Side-chain recognition between a nanobody and 7,8-dihydroneopterin aldolase

The target is 7,8-dihydroneopterin aldolase from an unclassified member of the Bacillota.

Target sequence: MDKIAINNISVFGYHGVLPSEQELGQEFQVSLVLGVDLSGLENDRLESVLDYRLAVDAVREIIQGSRCFLLETLAQRIARRLLSFPELQEVTVKVGKPHPPLPGVRGGVFVEIFRRQGEGLPCPEQLT

Starting nanobody, numbered sequentially along the chain: EVQLVESGGGTVQPGGSLRLSCEVSGTFFRILDMGWDRQAPGKQRELVATINRKDNTIYADSVKGRFAISRDKDKNTVYLEMNNLKPEDTAVYYCDVFYLDFISGRGKESWGQGTQVTVSS

Modelled complex:
Amino acid sequence: MDKIAINNISVFGYHGVLPSEQELGQEFQVSLVLGVDLSGLENDRLESVLDYRLAVDAVREIIQGSRCFLLETLAQRIARRLLSFPELQEVTVKVGKPHPPLPGVRGGVFVEIFRRQGEGLPCPEQLT
Amino acid sequence: EVQLVESGGGTVQPGGSLRLSCEVSGTFFRILDMGWDRQAPGKQRELVATINRKDNTIYADSVKGRFAISRDKDKNTVYLEMNNLKPEDTAVYYCDVFYLDFISGRGKESWGQGTQVTVSS
């Protein structure tokens, strides 16, 4: 499985359960590993491959969009949005708060999830 | 820039049905993914359903088997068929789109103003 890694996308957002998080916001960091098939590349054409710039844009839009209480929810929204790209076969999403308002937590709080195409919930008569 | 127009909301009795629709209009864009979120009073906005450009769908567990998302590619329109509605489905429903904006070259997200769905006897 060929992979594209996009590391340490930094986006300011207002996610969290604490009032200080919701009012003041904080930095969020997102790292992605995109599972793709790069063997079909021909003629250096953008329309024939995954445009990873859209993946970065999707992360920014989600972090800057509707607030979530949990990092797990945020990670799942990012993964679901990225799997809407037909070229993407699987994704690892790591999202976290490098400087959370938690006493004694010096390395941040991060959630990492893995999702694959076809691992979504079943739907009768779904076409793929 | 795109604009989203939602319709189809309203008040129904438990067990009833509604069909929401959302038309995306504008110039110089391409839709990548469409969907529906909802927000009940005092609750977080939650994902309801999404559909991508290959017609793959994802549903929240709470609506699976009762709701169906579909789209009309030619009209840039997404639909949500809501059946066997329950009081817990009462919320403002928002259409959501992720699209490529050809002017900026960027992926962008837009959502509508929302349409109220109320399930009460």

All structures and outcomes described here are computed, not measured.

The model suggests that D33S, in CDR1, leaves affinity for the target higher than before. The aspartate forms salt bridges with target R80 and R81 and rests against S84, whereas serine hydrogen-bonds to R81 and S84. The pose shifts, bringing binder N52 against target P86 and moving binder I58 from target R80 to L83. A smaller polar residue may allow a fit that is worth more than the ion pairs. D33S is carried forward.

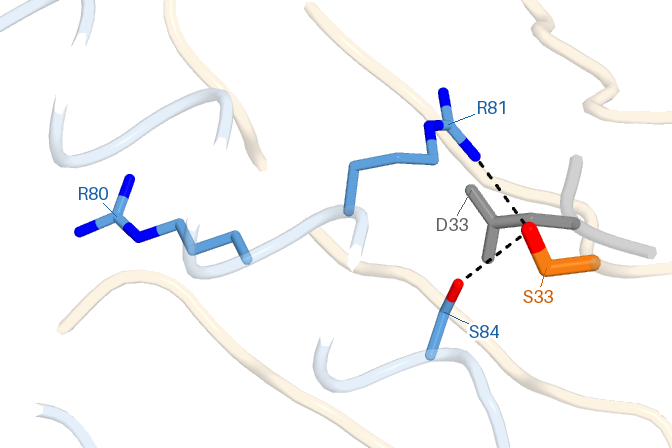
D33S with target R80, R81 and S84, showing the old side chain in gray, the new one in orange and target residues in blue. Throughout, dashed lines are the polar contacts of just the one model drawn; the discussion ignores those that don't recur across predictions.

For the R30S mutant, binding to the target probably persists unchanged. Neither arginine nor serine at this CDR1 position makes lasting contact with the target, so the lost charge appears to matter little. R30 stays.

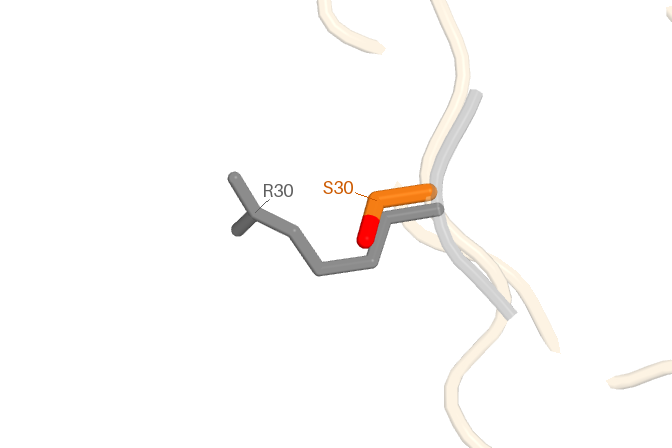
R30S, with no target residue near enough to be drawn.

Relative to the best design so far, Y59R in CDR2 makes the predicted interaction neither stronger nor weaker. Tyrosine lies against G120 and L121 in the target's C-terminal tail, while arginine only grazes L121. The ring's packing seems to contribute little overall, and the mutation is not kept.

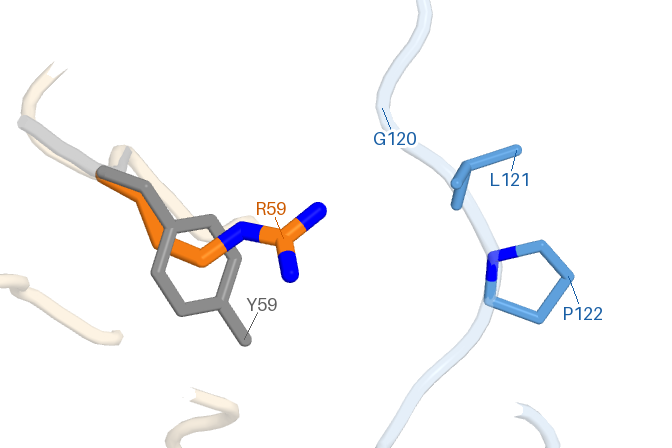
Y59R with target G120, L121 and P122.

The model suggests that G107D, in CDR3, leaves affinity far lower than before. The glycine backbone hydrogen-bonds to D57 on a target helix, but the mutant cannot be placed on the target with confidence. A plausible cause is that aspartate adds both bulk and negative charge where the loop closely approaches an acidic residue. Glycine is retained.

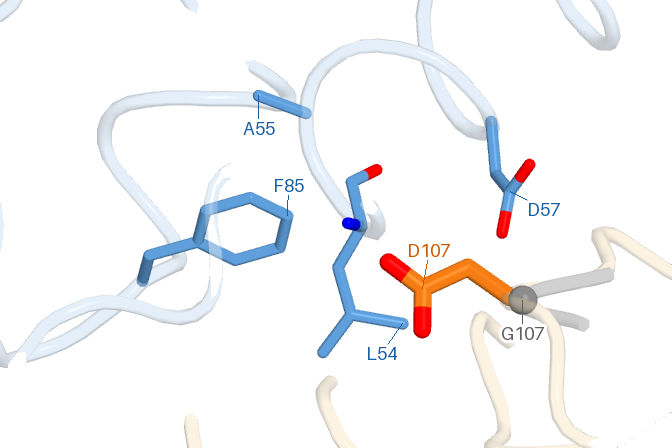
G107D laid onto the earlier design's pose, with target L54, A55, D57 and F85.

For the N52D mutant, binding probably deteriorates sharply. This CDR2 asparagine hydrogen-bonds to the backbone of target S84 and sits against S84 and P86; with aspartate, no reliable pose emerges. The two side chains are almost the same shape, but only the amide can donate a hydrogen bond. If the partner is the backbone carbonyl, aspartate would face it with another acceptor, and a charged one. N52 stays.

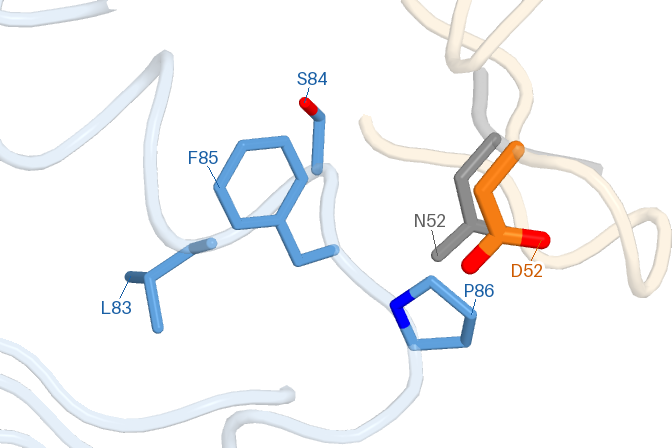
N52D with target L83, S84, F85 and P86.

Compared with the best design so far, T57S in CDR2 leaves the modelled interaction about as strong. Threonine brushes target G120 and L121, and serine brushes only L121. The methyl group seems dispensable at so loose a contact, and the mutation is set aside.

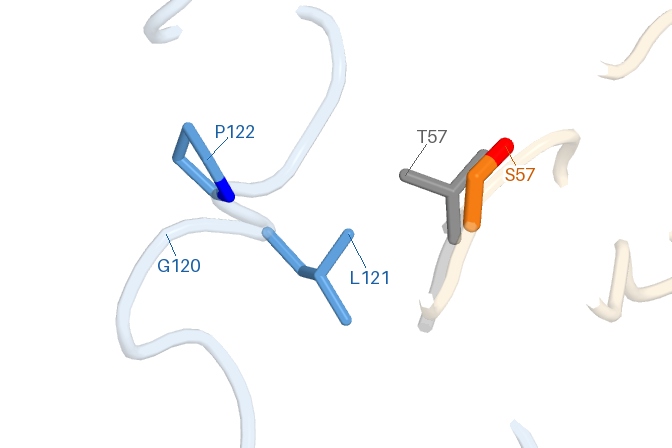
T57S with target G120, L121 and P122.

The model suggests that L100F, in CDR3, leaves affinity where it was. Leucine and phenylalanine both make only glancing contact with target L54. A larger hydrophobic group generally helps when it has surface to bury, and this ring apparently finds little. L100 remains.

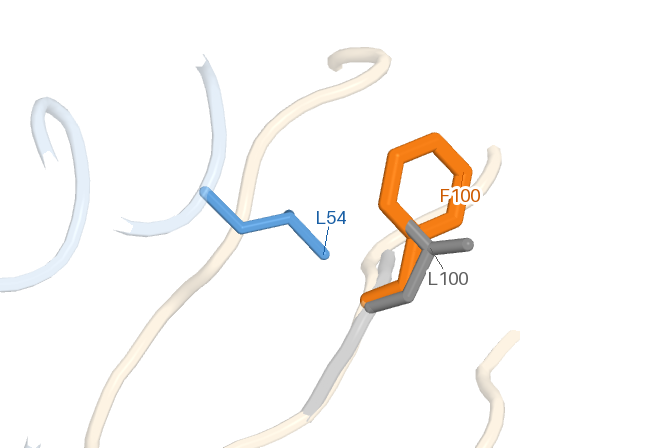
L100F with target L54.

For the K108R mutant, binding probably stays much the same. Both basic side chains at this CDR3 position just reach target E61, and neither forms a steady salt bridge with it. The exchange preserves the charge and the marginal contact, and it is not adopted.

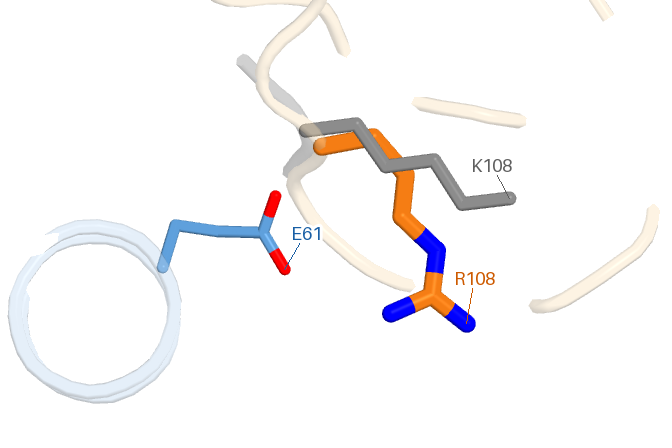
K108R with target E61.

Relative to the best design so far, K108G makes the predicted interaction much weaker. The mutant has no dependable pose, which the loss of lysine's faint contact with target E61 does not explain. Since arginine is tolerated, positive charge near this acidic surface may matter. Alternatively, a second glycine directly after binder G107 may leave the loop too flexible. Lysine is kept.

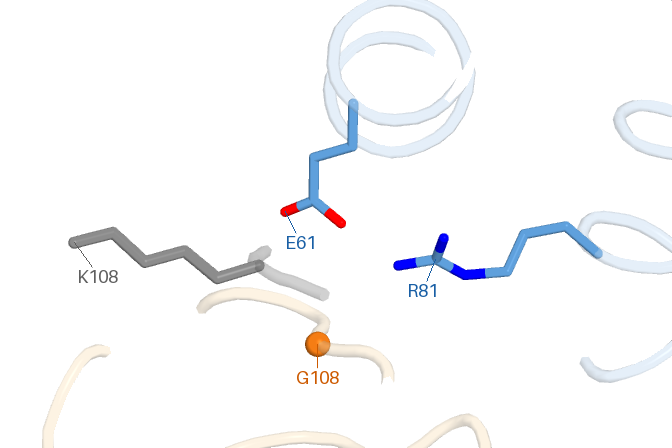
K108G with target E61 and R81.

The model suggests that E109D, in CDR3, leaves affinity essentially unchanged. Like glutamate, aspartate lies against target E61, hydrogen-bonds to it through the backbone and forms a salt bridge with target R81. Its negative charge also sits close to that of E61. Binder N52 loses its packing against target S84, and binder D96 its salt bridge with R81, at little apparent net cost. The mutation is not carried forward.

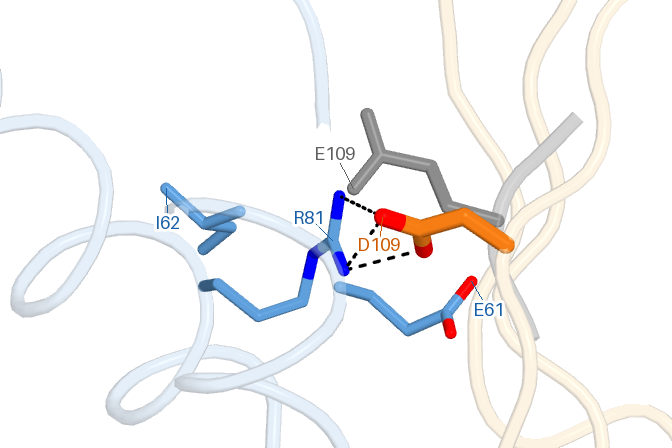
E109D with target E61, I62 and R81.

For the E109L mutant, binding probably improves. Leucine gives up the salt bridge with target R81 but keeps both the packing and the backbone hydrogen bond with target E61. Binder R45 now meets target S66, binder F98 trades target D57 and R81 for L54, and binder S33 loses its hydrogen bond to target S84. Either acid at position 109 puts a like charge beside E61, so leucine may gain by covering that residue without repelling it. E109L joins D33S in the best design so far.

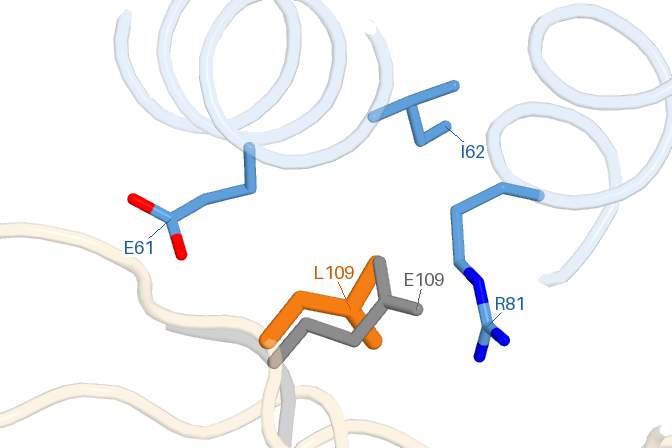
E109L with target E61, I62 and R81.

Against that design, D96W in CDR3 makes the modelled interaction far weaker. Aspartate's salt bridge with target R81 gives way to simple packing by tryptophan. Binder S33 switches its hydrogen bond from R81 to target S84, and binder R45 leaves target S66. Binder D37 gains a salt bridge with R81 and binder D61 reaches target G120, but these evidently do not compensate. The bulky ring probably disturbs the polar contacts around R81, and D96 stays.

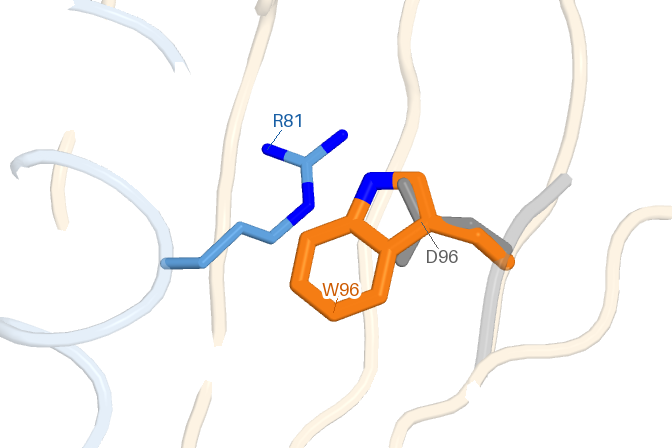
D96W with target R81.

The model suggests that R106D, in CDR3, leaves affinity much lower than before. Arginine forms a salt bridge with target D57, although it lies near the like charge of target R60. Aspartate finds a salt bridge of its own, with the target's R53, but puts negative charge beside D57. The pairing with D57 therefore appears to be the more important one. R106 is retained.

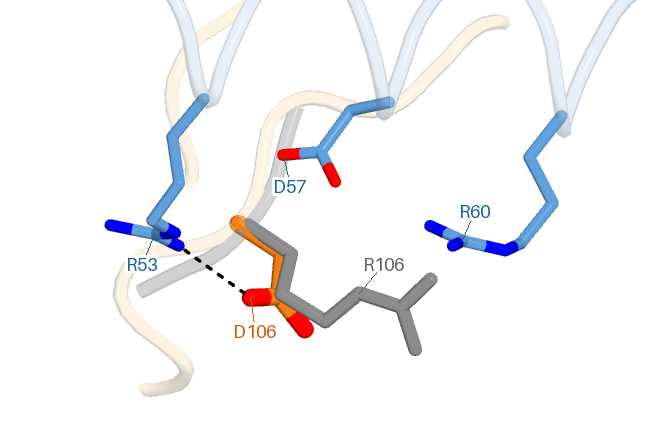
R106D with target R53, D57 and R60.

For the N56T mutant, binding probably changes little. This CDR2 asparagine skims target P86, and threonine makes no persistent contact. So slight a contact seems to carry little weight, and the mutation is dropped.

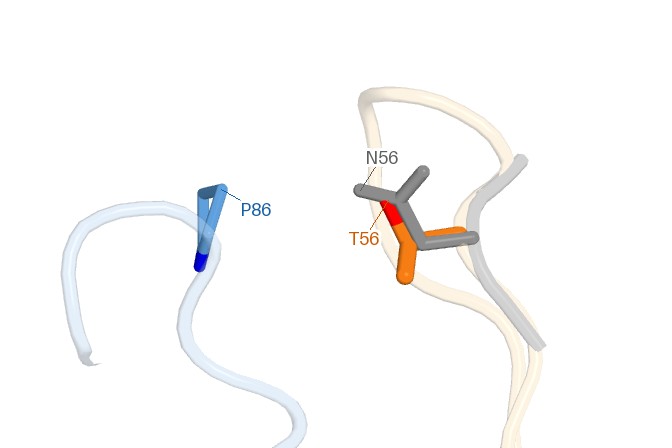
N56T with target P86.

Relative to the best design so far, T57K makes the predicted interaction neither stronger nor weaker. On this background, neither threonine nor lysine stays in touch with the target. Binder R106 gains packing against target D57, without evident benefit. As with serine earlier, the position looks permissive, and T57 remains.

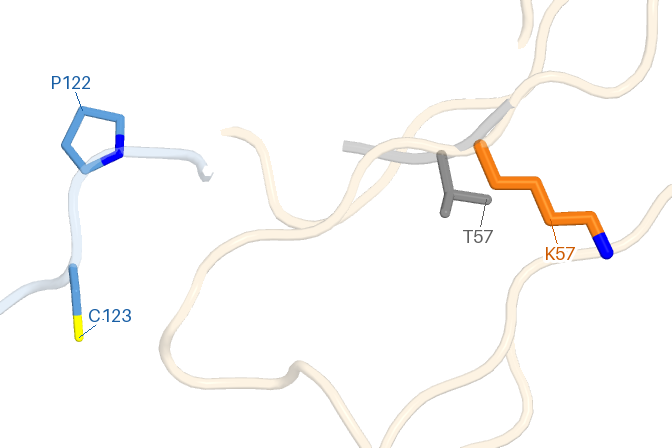
T57K with target P122 and C123.

The model suggests that G107D, now tried in the presence of E109L, leaves affinity far lower than before. Glycine still hydrogen-bonds through its backbone to target D57, and the aspartate mutant again has no trustworthy pose. Removing the acid at binder position 109 does not rescue it, which points to a local problem of size, charge or backbone shape. G107 stays.

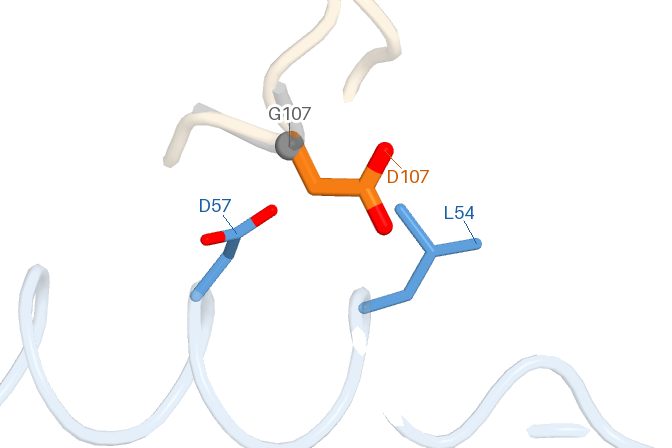
G107D laid onto the earlier design's pose, with target L54 and D57.

For the D96N mutant, binding probably holds steady. Asparagine replaces the salt bridge to target R81 with a hydrogen bond, and binder F98 regains contact with target D57. Taken with the tryptophan result, this suggests that R81 needs a compact polar partner here more than it needs a charge. The mutation is not adopted.

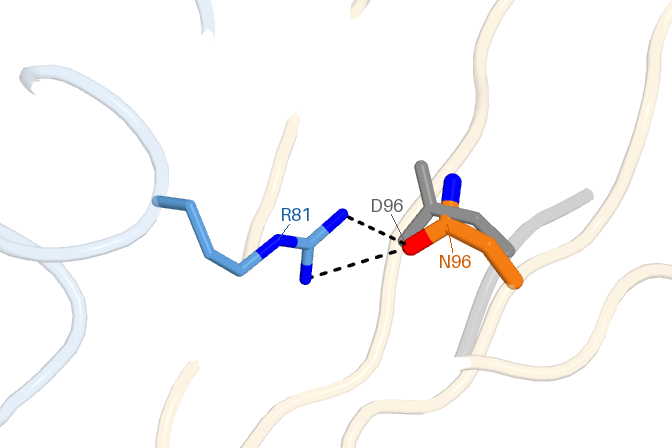
D96N with target R81.

Compared with the best design so far, Y59G makes the predicted interaction stronger. On this background tyrosine rests against target P122, while glycine makes only light contact with L121. Binder I58 gains packing against target S84, and binder R106 against target D57. Because arginine brought no gain at this position, the benefit may come from removing a large side chain and letting the binder settle more closely. Y59G is carried forward.

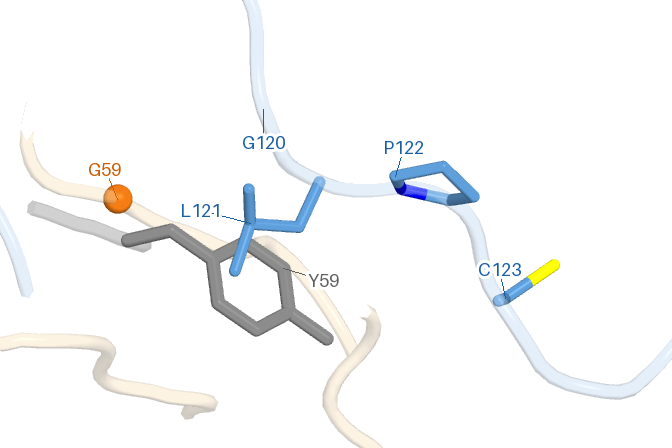
Y59G with target G120, L121, P122 and C123.

The best design overall combines D33S, E109L and Y59G. It is predicted to bind far better than the starting nanobody, and its interface is modelled with confidence.

Final sequence: EVQLVESGGGTVQPGGSLRLSCEVSGTFFRILSMGWDRQAPGKQRELVATINRKDNTIGADSVKGRFAISRDKDKNTVYLEMNNLKPEDTAVYYCDVFYLDFISGRGKLSWGQGTQVTVSS

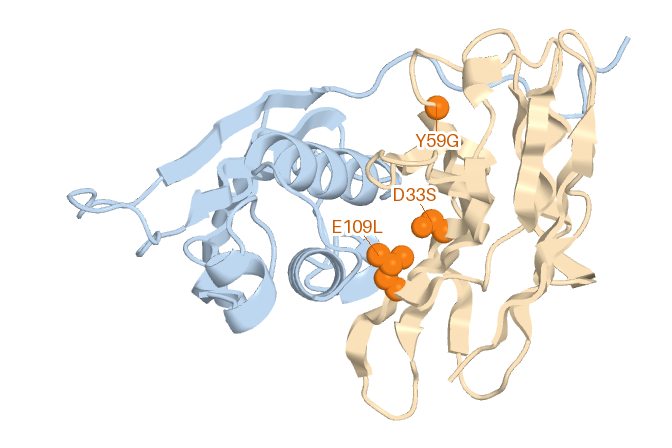
The whole final complex, with the target in pale blue, the binder in pale orange and the side chains that differ from the start as orange spheres.

Along the target helix bearing D57 and E61, the predictions favor a CDR3 that respects the acidic surface. That means arginine at binder position 106 to pair with D57, glycine at 107 for a close backbone hydrogen bond, lysine or arginine at 108, and leucine over an acid at 109. Nearby, binder F98 covers target L54, A58 and F85, and binder L32 also meets L54, although neither is varied here.

Around target R81 and S84, the predictions favor compact polar residues: aspartate or asparagine at binder position 96, asparagine at 52 for the S84 backbone, and serine at 33, even though that serine keeps no steady contact in the final model. Binder I58 packs against target L83 and S84, and the framework residues Q44, R45 and L47 extend the interface toward target F69, S66 and R80. Facing the target's tail, glycine is preferred at binder position 59, and in the final model binder T57, K64, I69 and S70 contact the stretch from E119 to P124.

The changes to avoid, according to the predictions, are aspartate at binder positions 52, 106 or 107, glycine at 108 and a bulky ring at 96. The substitutions tried at 30, 56, 57 and 100 make little difference. A salt bridge alone is a poor guide on this target, since D33S and E109L both give up ion pairs and are both predicted to improve binding.